# Fitting a nanobody to a DUF3558 domain from Nocardia

How can a protein grip a surface where acids, bases and greasy side chains lie side by side? That was the problem posed by this site on a DUF3558 domain-containing protein from Nocardia. Charged groups give up water reluctantly unless offered a partner, while nonpolar groups need a close fit.

The target: MFDPCTWIDDATLSKLGYAPESRARSLADIHGEYTFLSCEYKSPDSVYSLNIMSGNRTMAEGRAKFTSDGDQIQDTTIDGRQAMIVREKAGDFCSVVVQDKVGYIDFDRSIASFLITSGPVPERCSGIVDLVKEILPRVGNN

The starting binder, a nanobody: QVQLVESGGGLVQAEGSLRLSCLVSGDNVDLFNMGWYRQAPGKQREFVARIRNGGFIFYADSVRGRFTISKDNSKKTLYLQMGSLQPEDTAVYYCRLEPGDDYWGQGTQVTVSS

The predicted pose of the binder on its target:
Amino acid sequence: MFDPCTWIDDATLSKLGYAPESRARSLADIHGEYTFLSCEYKSPDSVYSLNIMSGNRTMAEGRAKFTSDGDQIQDTTIDGRQAMIVREKAGDFCSVVVQDKVGYIDFDRSIASFLITSGPVPERCSGIVDLVKEILPRVGNN
Amino acid sequence: QVQLVESGGGLVQAEGSLRLSCLVSGDNVDLFNMGWYRQAPGKQREFVARIRNGGFIFYADSVRGRFTISKDNSKKTLYLQMGSLQPEDTAVYYCRLEPGDDYWGQGTQVTVSS
């Protein structure tokens, strides 16, 4: 299973605008229906927060959850993987969910719009697919 | 096993206040990405407030400025401070814990009389 806290090198995180020193496990070891590994990163100015979660929930199970939550789902393919771009009906974050061997990986980015004091707030999914493409080589083959 | 138990609901007059609590029980649980949702009779469940990963806080437009979400990790408790309550805030309020598995509480009734 891909571990988002230990499989992504510091240089890649810095290139993407995230501080490697902000790395933190973002899910306790809870024995539930699924197994997950989750890690949070922040930009140095704290405008962006990226949470990456790897687990054994299938793409179909993930879709059912997002549909039940009323989220907007856009189907796509990223670097040959089945993927979904997910926008919560109310909120200013974006999730990109990509298929992996045992389930899926969720790249969830939040933008602290209240910290943006000049210029327009970026669209919540702007640039996230390119970010995902940069990280996917660290995940390995599907 | 994780359980979420809401408390603090009740009957309150319009313009009143209530504080809801959601106690999280289970081994080694940190309060990641938790929130409050509500369901009024005959309506769909709707989002109220959420603390996301990174500490980012989001509110539904209908409660912004009146409700405050907070948490106390040492007590494993999520709070919703509700002020300036109106009859349209009447609902069963649920707490929710994610990411990963999706946990919901059983809910607590809030009734706001005019």

Nothing here was measured: every structure and every effect on binding was computed. Residues are numbered sequentially along each chain, without an antibody numbering scheme. Each mutant was built on, and compared with, the best design so far, which we will call the template.

## 1. D27E + D30E + R52K

We began in the binder's CDR1, where D27 had no steady partner and D30 grazed target A28. In CDR2, R52 lay against target F93 and paired with D108. Adding these replacements was predicted to make binding no different, so the template stayed. K52 formed a salt bridge with target E40 and a hydrogen bond to S110, perhaps an even trade, while the glutamates contributed little contact.

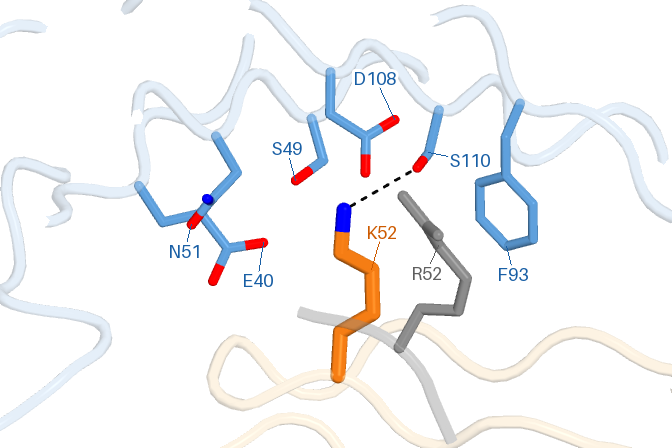
R52K near target E40, D108 and S110, with the old side chain gray, the new one orange and target residues blue. Dashes in these pictures mark polar contacts in a single prediction; the text goes by what most predictions agree on, which may be fewer bonds.

## 2. F58S + D102S

The binder's F58, in CDR2, rested against target D92. Its D102, in CDR3, touched target K65 but sat close to another acid, D69. Versus the template, this mutant was probably the stronger binder, and it took over. The pose shifted, and the serines hydrogen-bonded to target D92 and D69, respectively. Offering hydroxyls to carboxylates, and removing a repulsion, plausibly helped, though the credit could not be divided.

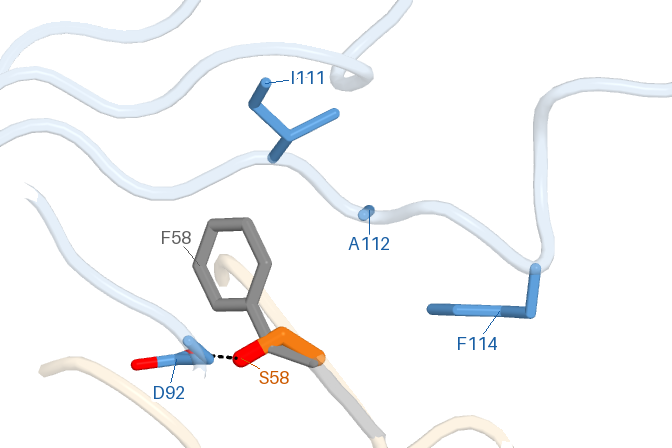
F58S near target D92 and F114, with the old binder laid onto the new pose.

## 3. F56Y + G100P

In CDR2, the binder's F56 nestled among target K42, Y48, S49, S110, I111 and A112. In CDR3, the backbone of G100 hydrogen-bonded to target K65. The computed outcome was a large loss of binding. No reliable pose emerged, so we could only speculate: the added hydroxyl may have crowded a snug site, or proline may have distorted the loop.

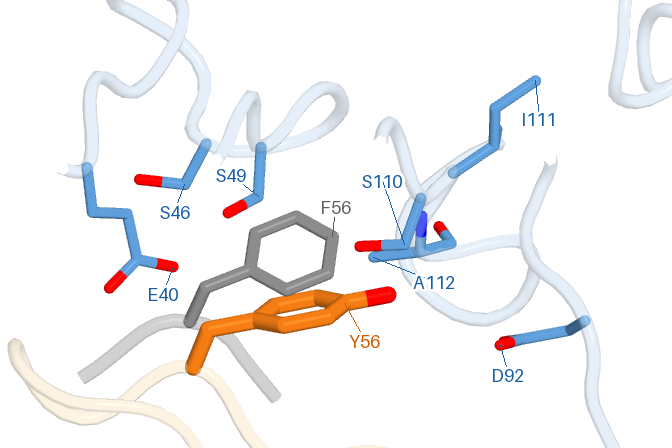
F56Y near target S49, S110, I111 and A112.

## 4. G54P

The binder's G54, in CDR2, made backbone hydrogen bonds to target E40 and K42. Introducing proline sharply lowered the predicted affinity. The mutant could not be placed on the target with confidence. Proline lacks an amide hydrogen and restricts the backbone, so it probably disrupted this close approach.

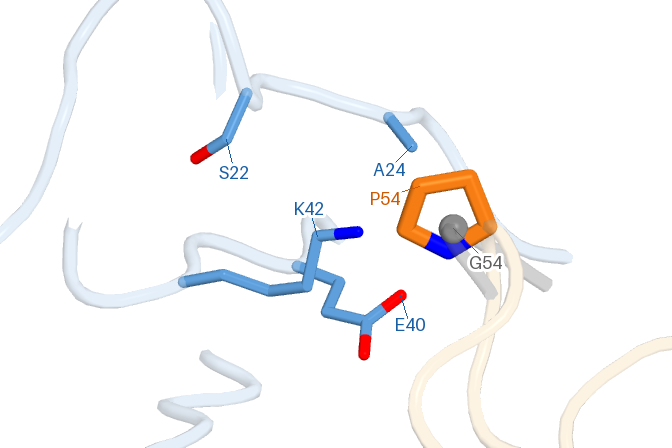
G54P near target E40 and K42, with the mutant laid onto the earlier pose.

## 5. G54K

The same glycine, with its backbone bonds to target E40 and K42, now became lysine. The mutant's modelled engagement with the target faded. The pose moved, and K54 paired with target D106 instead, while binder R50 lost a salt bridge to target D92. A long side chain apparently did not fit the original arrangement.

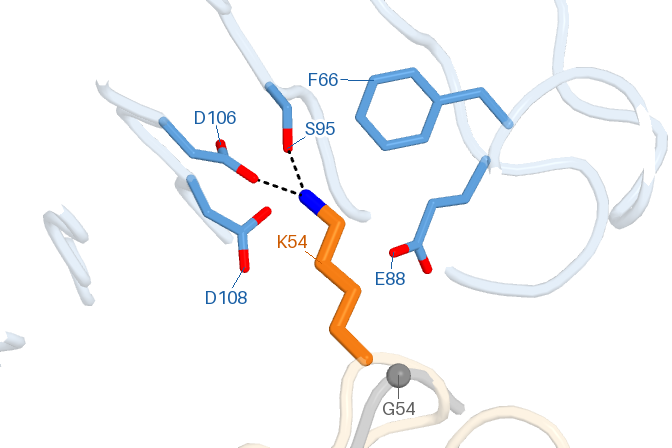
G54K near target D106 and D108, with the old binder laid onto the new pose.

## 6. F32S + R50N

The binder's F32, in CDR1, covered target L27 and I30, while R50, in CDR2, bridged the acids E88 and D92. There was reason to expect that this pair made binding much weaker. No trustworthy pose was found. Losing a nonpolar contact, a positive charge, or both could have been responsible.

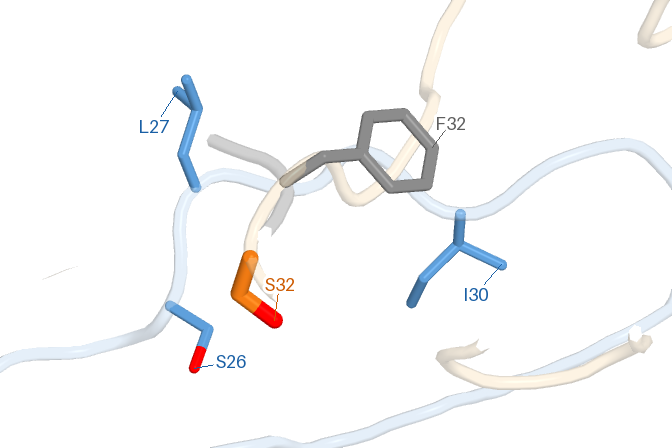
F32S near target S26, L27 and I30.

## 7. P99L

In CDR3, the binder's P99 leaned on target M53. Adding P99L was predicted to make binding tighter, and this mutant became the template. Yet L99 only brushed target L27 and M53, so the contacts hardly explained the gain. Releasing proline's constraint may have let the loop settle better.

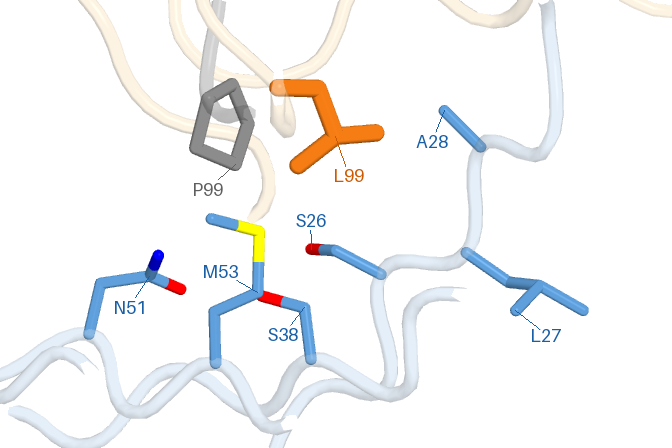
P99L near target L27, A28 and M53.

## 8. R50K + L99I

The binder's R50 now paired with target E88 and lay against F93, and L99 made its light contacts with target L27 and M53. Versus the template, this mutant was probably an equally good binder, and it was set aside. K50 hydrogen-bonded to target S110, and I99 met A28. Both replacements preserved chemical character, which may be why they were tolerated.

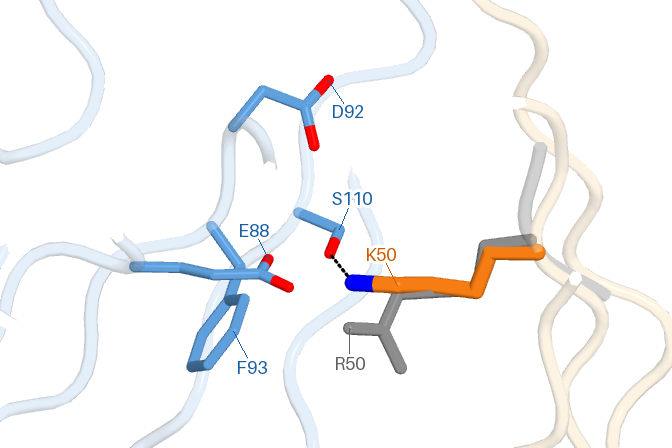
R50K near target E88, F93 and S110.

## 9. R52H + D101S

The binder's R52 touched target E40, hydrogen-bonded to S49 and paired with D108. In CDR3, D101 bonded to target H31 and paired with R57. The computed outcome was a steep loss of binding. H52 hydrogen-bonded to target E40 and S49, and S101 to R57, but both residues' salt bridges were gone. Losing the charge opposite R57 was one possible cause, and a poorly fitting histidine ring another.

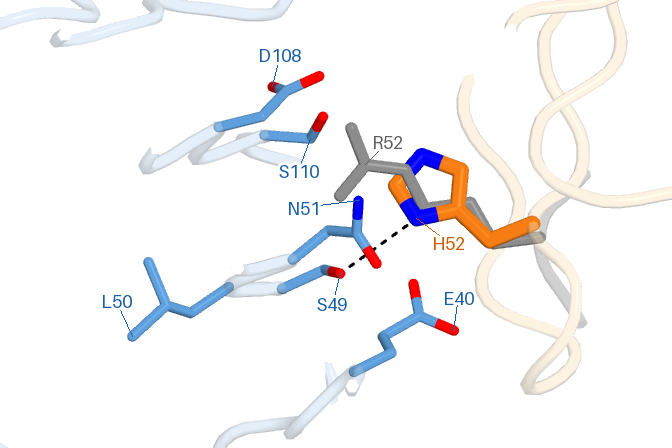
R52H near target E40, S49 and D108.

## 10. R50Y + S58W + Y59S

Along the binder's CDR2, R50 engaged target E88 and F93, S58 bonded to the backbone of target I111, and Y59 rested on target F114. Introducing these replacements greatly lowered the predicted affinity. Y50 still touched target F93 and W58 reached A112 and F114, but S59 had no lasting partner. The new aromatic contacts seemingly could not repay the lost polar bonds.

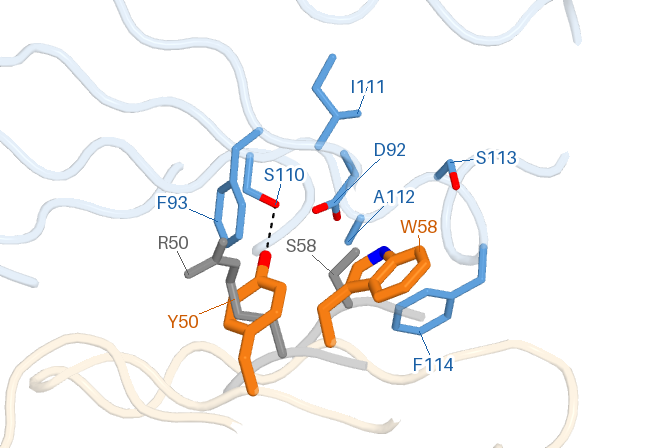
S58W and R50Y near target F93, I111, A112 and F114.

## 11. R52L + G54S + E98D

The binder's R52 contacted target E40, S49 and D108, and G54 bonded through its backbone to target E40 and K42. In CDR3, E98 paired with target K65 but lay near D69. The mutant's modelled engagement intensified, making it the template.

L52 sat against target E40, and S54 held that residue through both backbone and side chain. The shorter D98 kept the bridge to target K65 without the close approach to D69. Any of these could have helped, and arginine at binder position 52 was evidently dispensable.

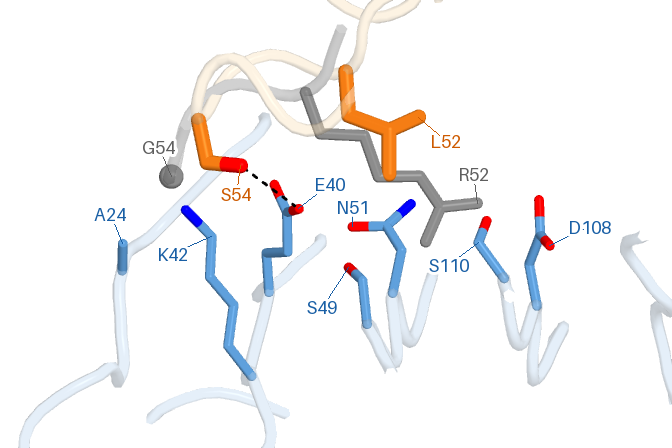
R52L and G54S near target E40, K42, S49 and D108.

## 12. N33I + G100L

The binder's N33, in CDR1, skimmed target N51, and G100 made its backbone bond to target K65. There was reason to expect that this pair made binding weaker. I33 grazed target N51 and D108, while L100 spread over Y34, F36, M53 and R57, its backbone now bonding to R57. Binder D101 lost some contact with R57, hinting that the leucine's bulk disturbed CDR3.

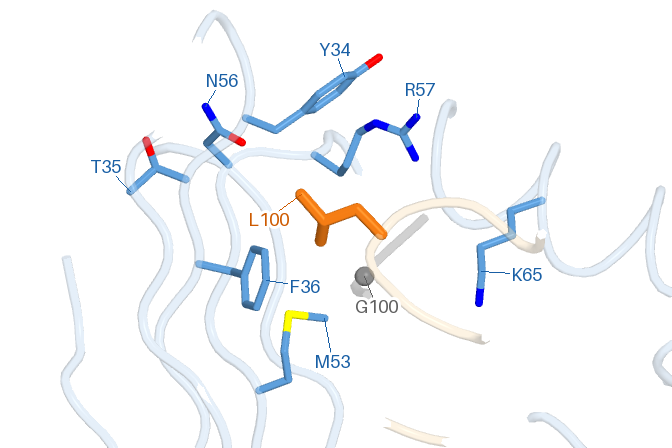
G100L near target Y34, F36, M53, R57 and K65.

## 13. N53L

In CDR2, the binder's N53 lay against target S26. Adding N53L was predicted to make binding weaker. Leucine touched the same serine, so the contacts gave no clear explanation. An amide may simply have suited this polar neighbor better than a hydrocarbon did.

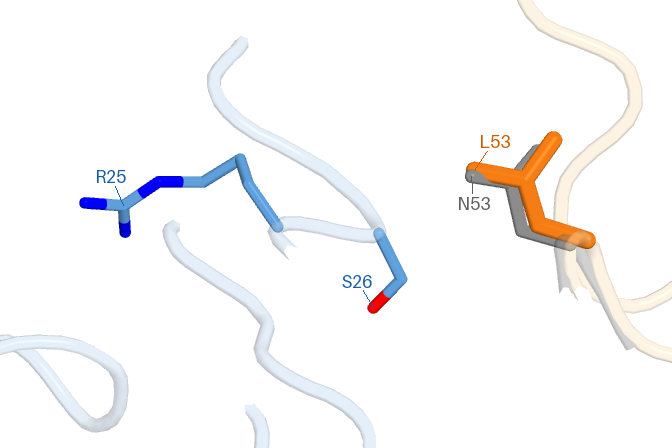
N53L near target R25 and S26.

## 14. N53L + G100L

Next, both leucines went in together, replacing the binder's N53, beside target S26, and G100, bonded to target K65. Versus the template, this mutant was probably a far weaker binder. L53 only skimmed target A24, R25 and E40, while L100 again covered Y34, F36, M53 and R57. Since N53L alone had cost less, G100L appeared to add a penalty despite its extra contacts.

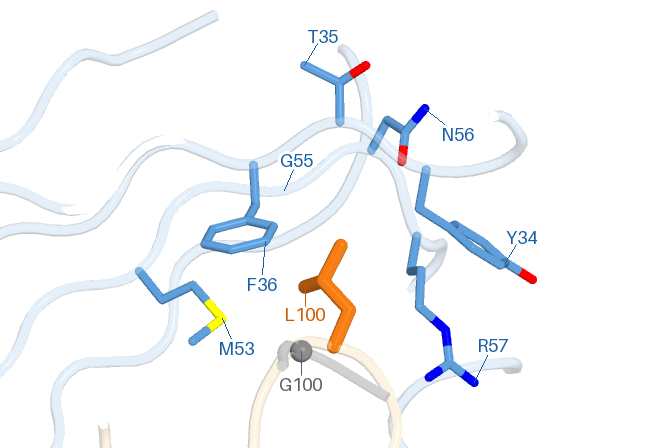
G100L near target Y34, F36, M53 and R57.

## 15. S58G

The binder's S58 now made only glancing contact with target D92, F93 and S110. The computed outcome of S58G was a large loss of binding. Glycine had no steady partner, but such faint contacts hardly accounted for the drop. Extra backbone freedom may have loosened this part of CDR2.

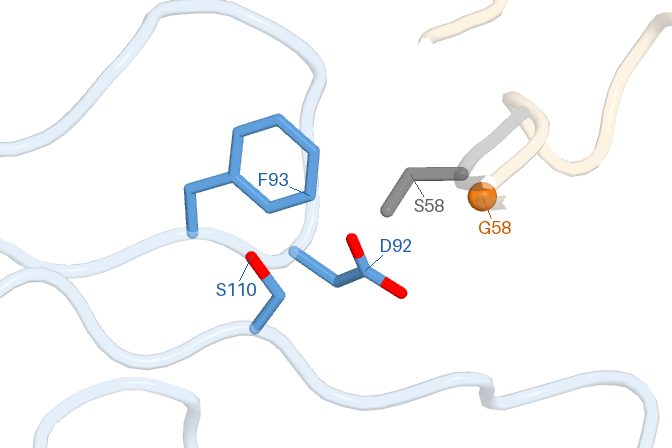
S58G near target D92, F93 and S110.

## 16. F32I + N33I

Back in CDR1, the binder's F32 rested on target S26 and L27, and N33 skimmed target N51. Introducing two isoleucines raised the predicted affinity, giving a new template. I32 fitted against target S26, S38 and M53, while I33 grazed N51 and D108. Binder D30 also gained hydrogen bonds to the backbone of target L27. The compact, branched pair may have seated the loop more closely.

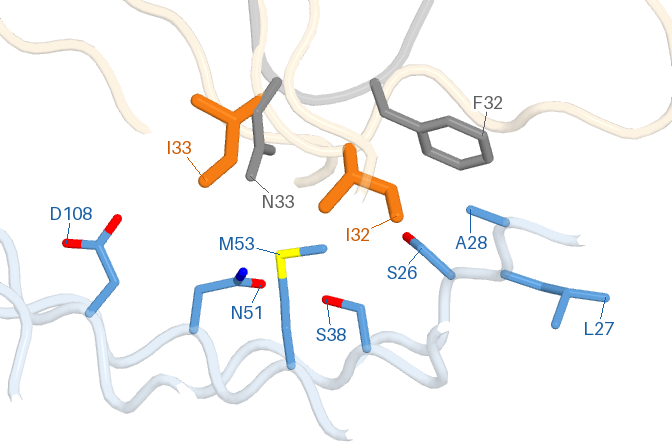
F32I and N33I near target S26, S38, N51 and M53.

## 17. L52V + S102A

The binder's L52 lay on target E40, while S102 touched target K65 and hydrogen-bonded to D69. The mutant's modelled engagement faded sharply. V52 still met target E40 and added N51, whereas A102 kept K65 but lost the bond to D69. The missing hydroxyl was a natural suspect, although valine's different shape could also have mattered.

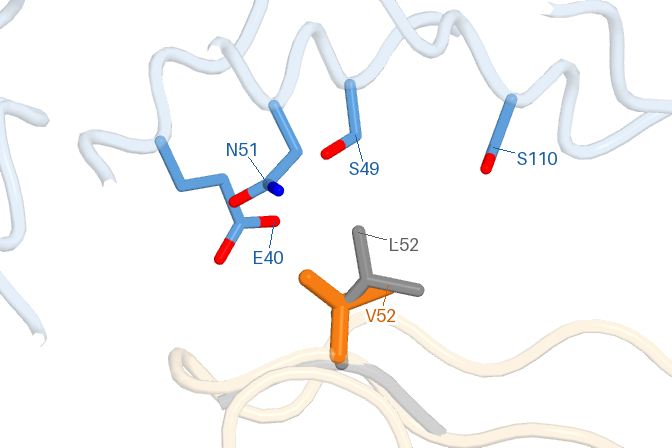
L52V near target E40 and N51.

## 18. Y103F

At the end of CDR3, the binder's Y103 hydrogen-bonded to target Y34. There was reason to expect that Y103F made binding neither stronger nor weaker, and the template stayed. F103 had no persistent target contact, suggesting that the bond had been worth little more than one to water.

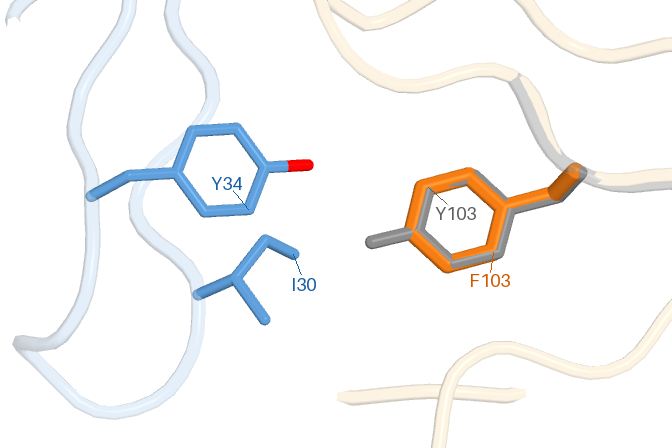
Y103F near target I30 and Y34.

## What this target wants

The best design was mutant 16, carrying F32I + N33I + R52L + G54S + F58S + E98D + P99L + D102S. It had a confidently modelled interface and was predicted to bind far better than the start.

Its sequence: QVQLVESGGGLVQAEGSLRLSCLVSGDNVDLIIMGWYRQAPGKQREFVARILNSGFISYADSVRGRFTISKDNSKKTLYLQMGSLQPEDTAVYYCRLDLGDSYWGQGTQVTVSS

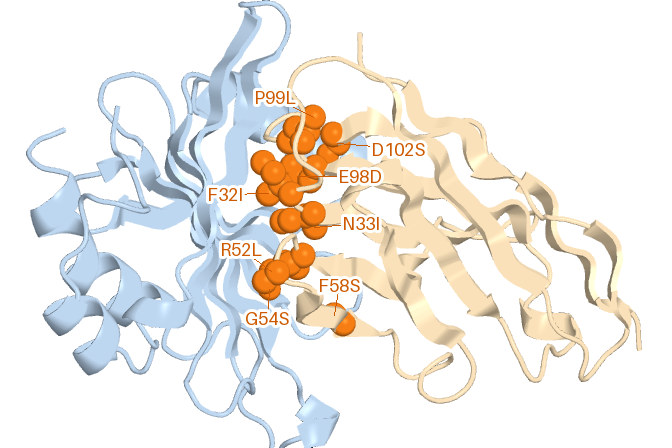
The final complex, with the target pale blue, the binder pale orange and side chains that differ from the start as orange spheres.

In CDR1, the predictions favored the binder's isoleucine pair, with I32 against target M53. In CDR2, they favored a positive side chain at 50, among the target's acids, and phenylalanine at 56, by target I111 and A112. Binder L52 and a small, hydrogen-bonding S54 suited target E40, while polar N53 suited target S26, and serine served well at binder position 58.

In CDR3, they favored matching the target's charges: binder R96 opposite D69 and E88, D98 opposite K65, D101 opposite R57, and a neutral hydroxyl at 102 beside D69. Binder position 99 preferred an aliphatic side chain to proline, and 100 fared best as glycine.

Several of these preferences rested on combined replacements. The clearest predicted penalties, each isolated by a comparison, came from proline or lysine at binder position 54, leucine at 53, glycine at 58 and, alongside N53L, leucine at 100.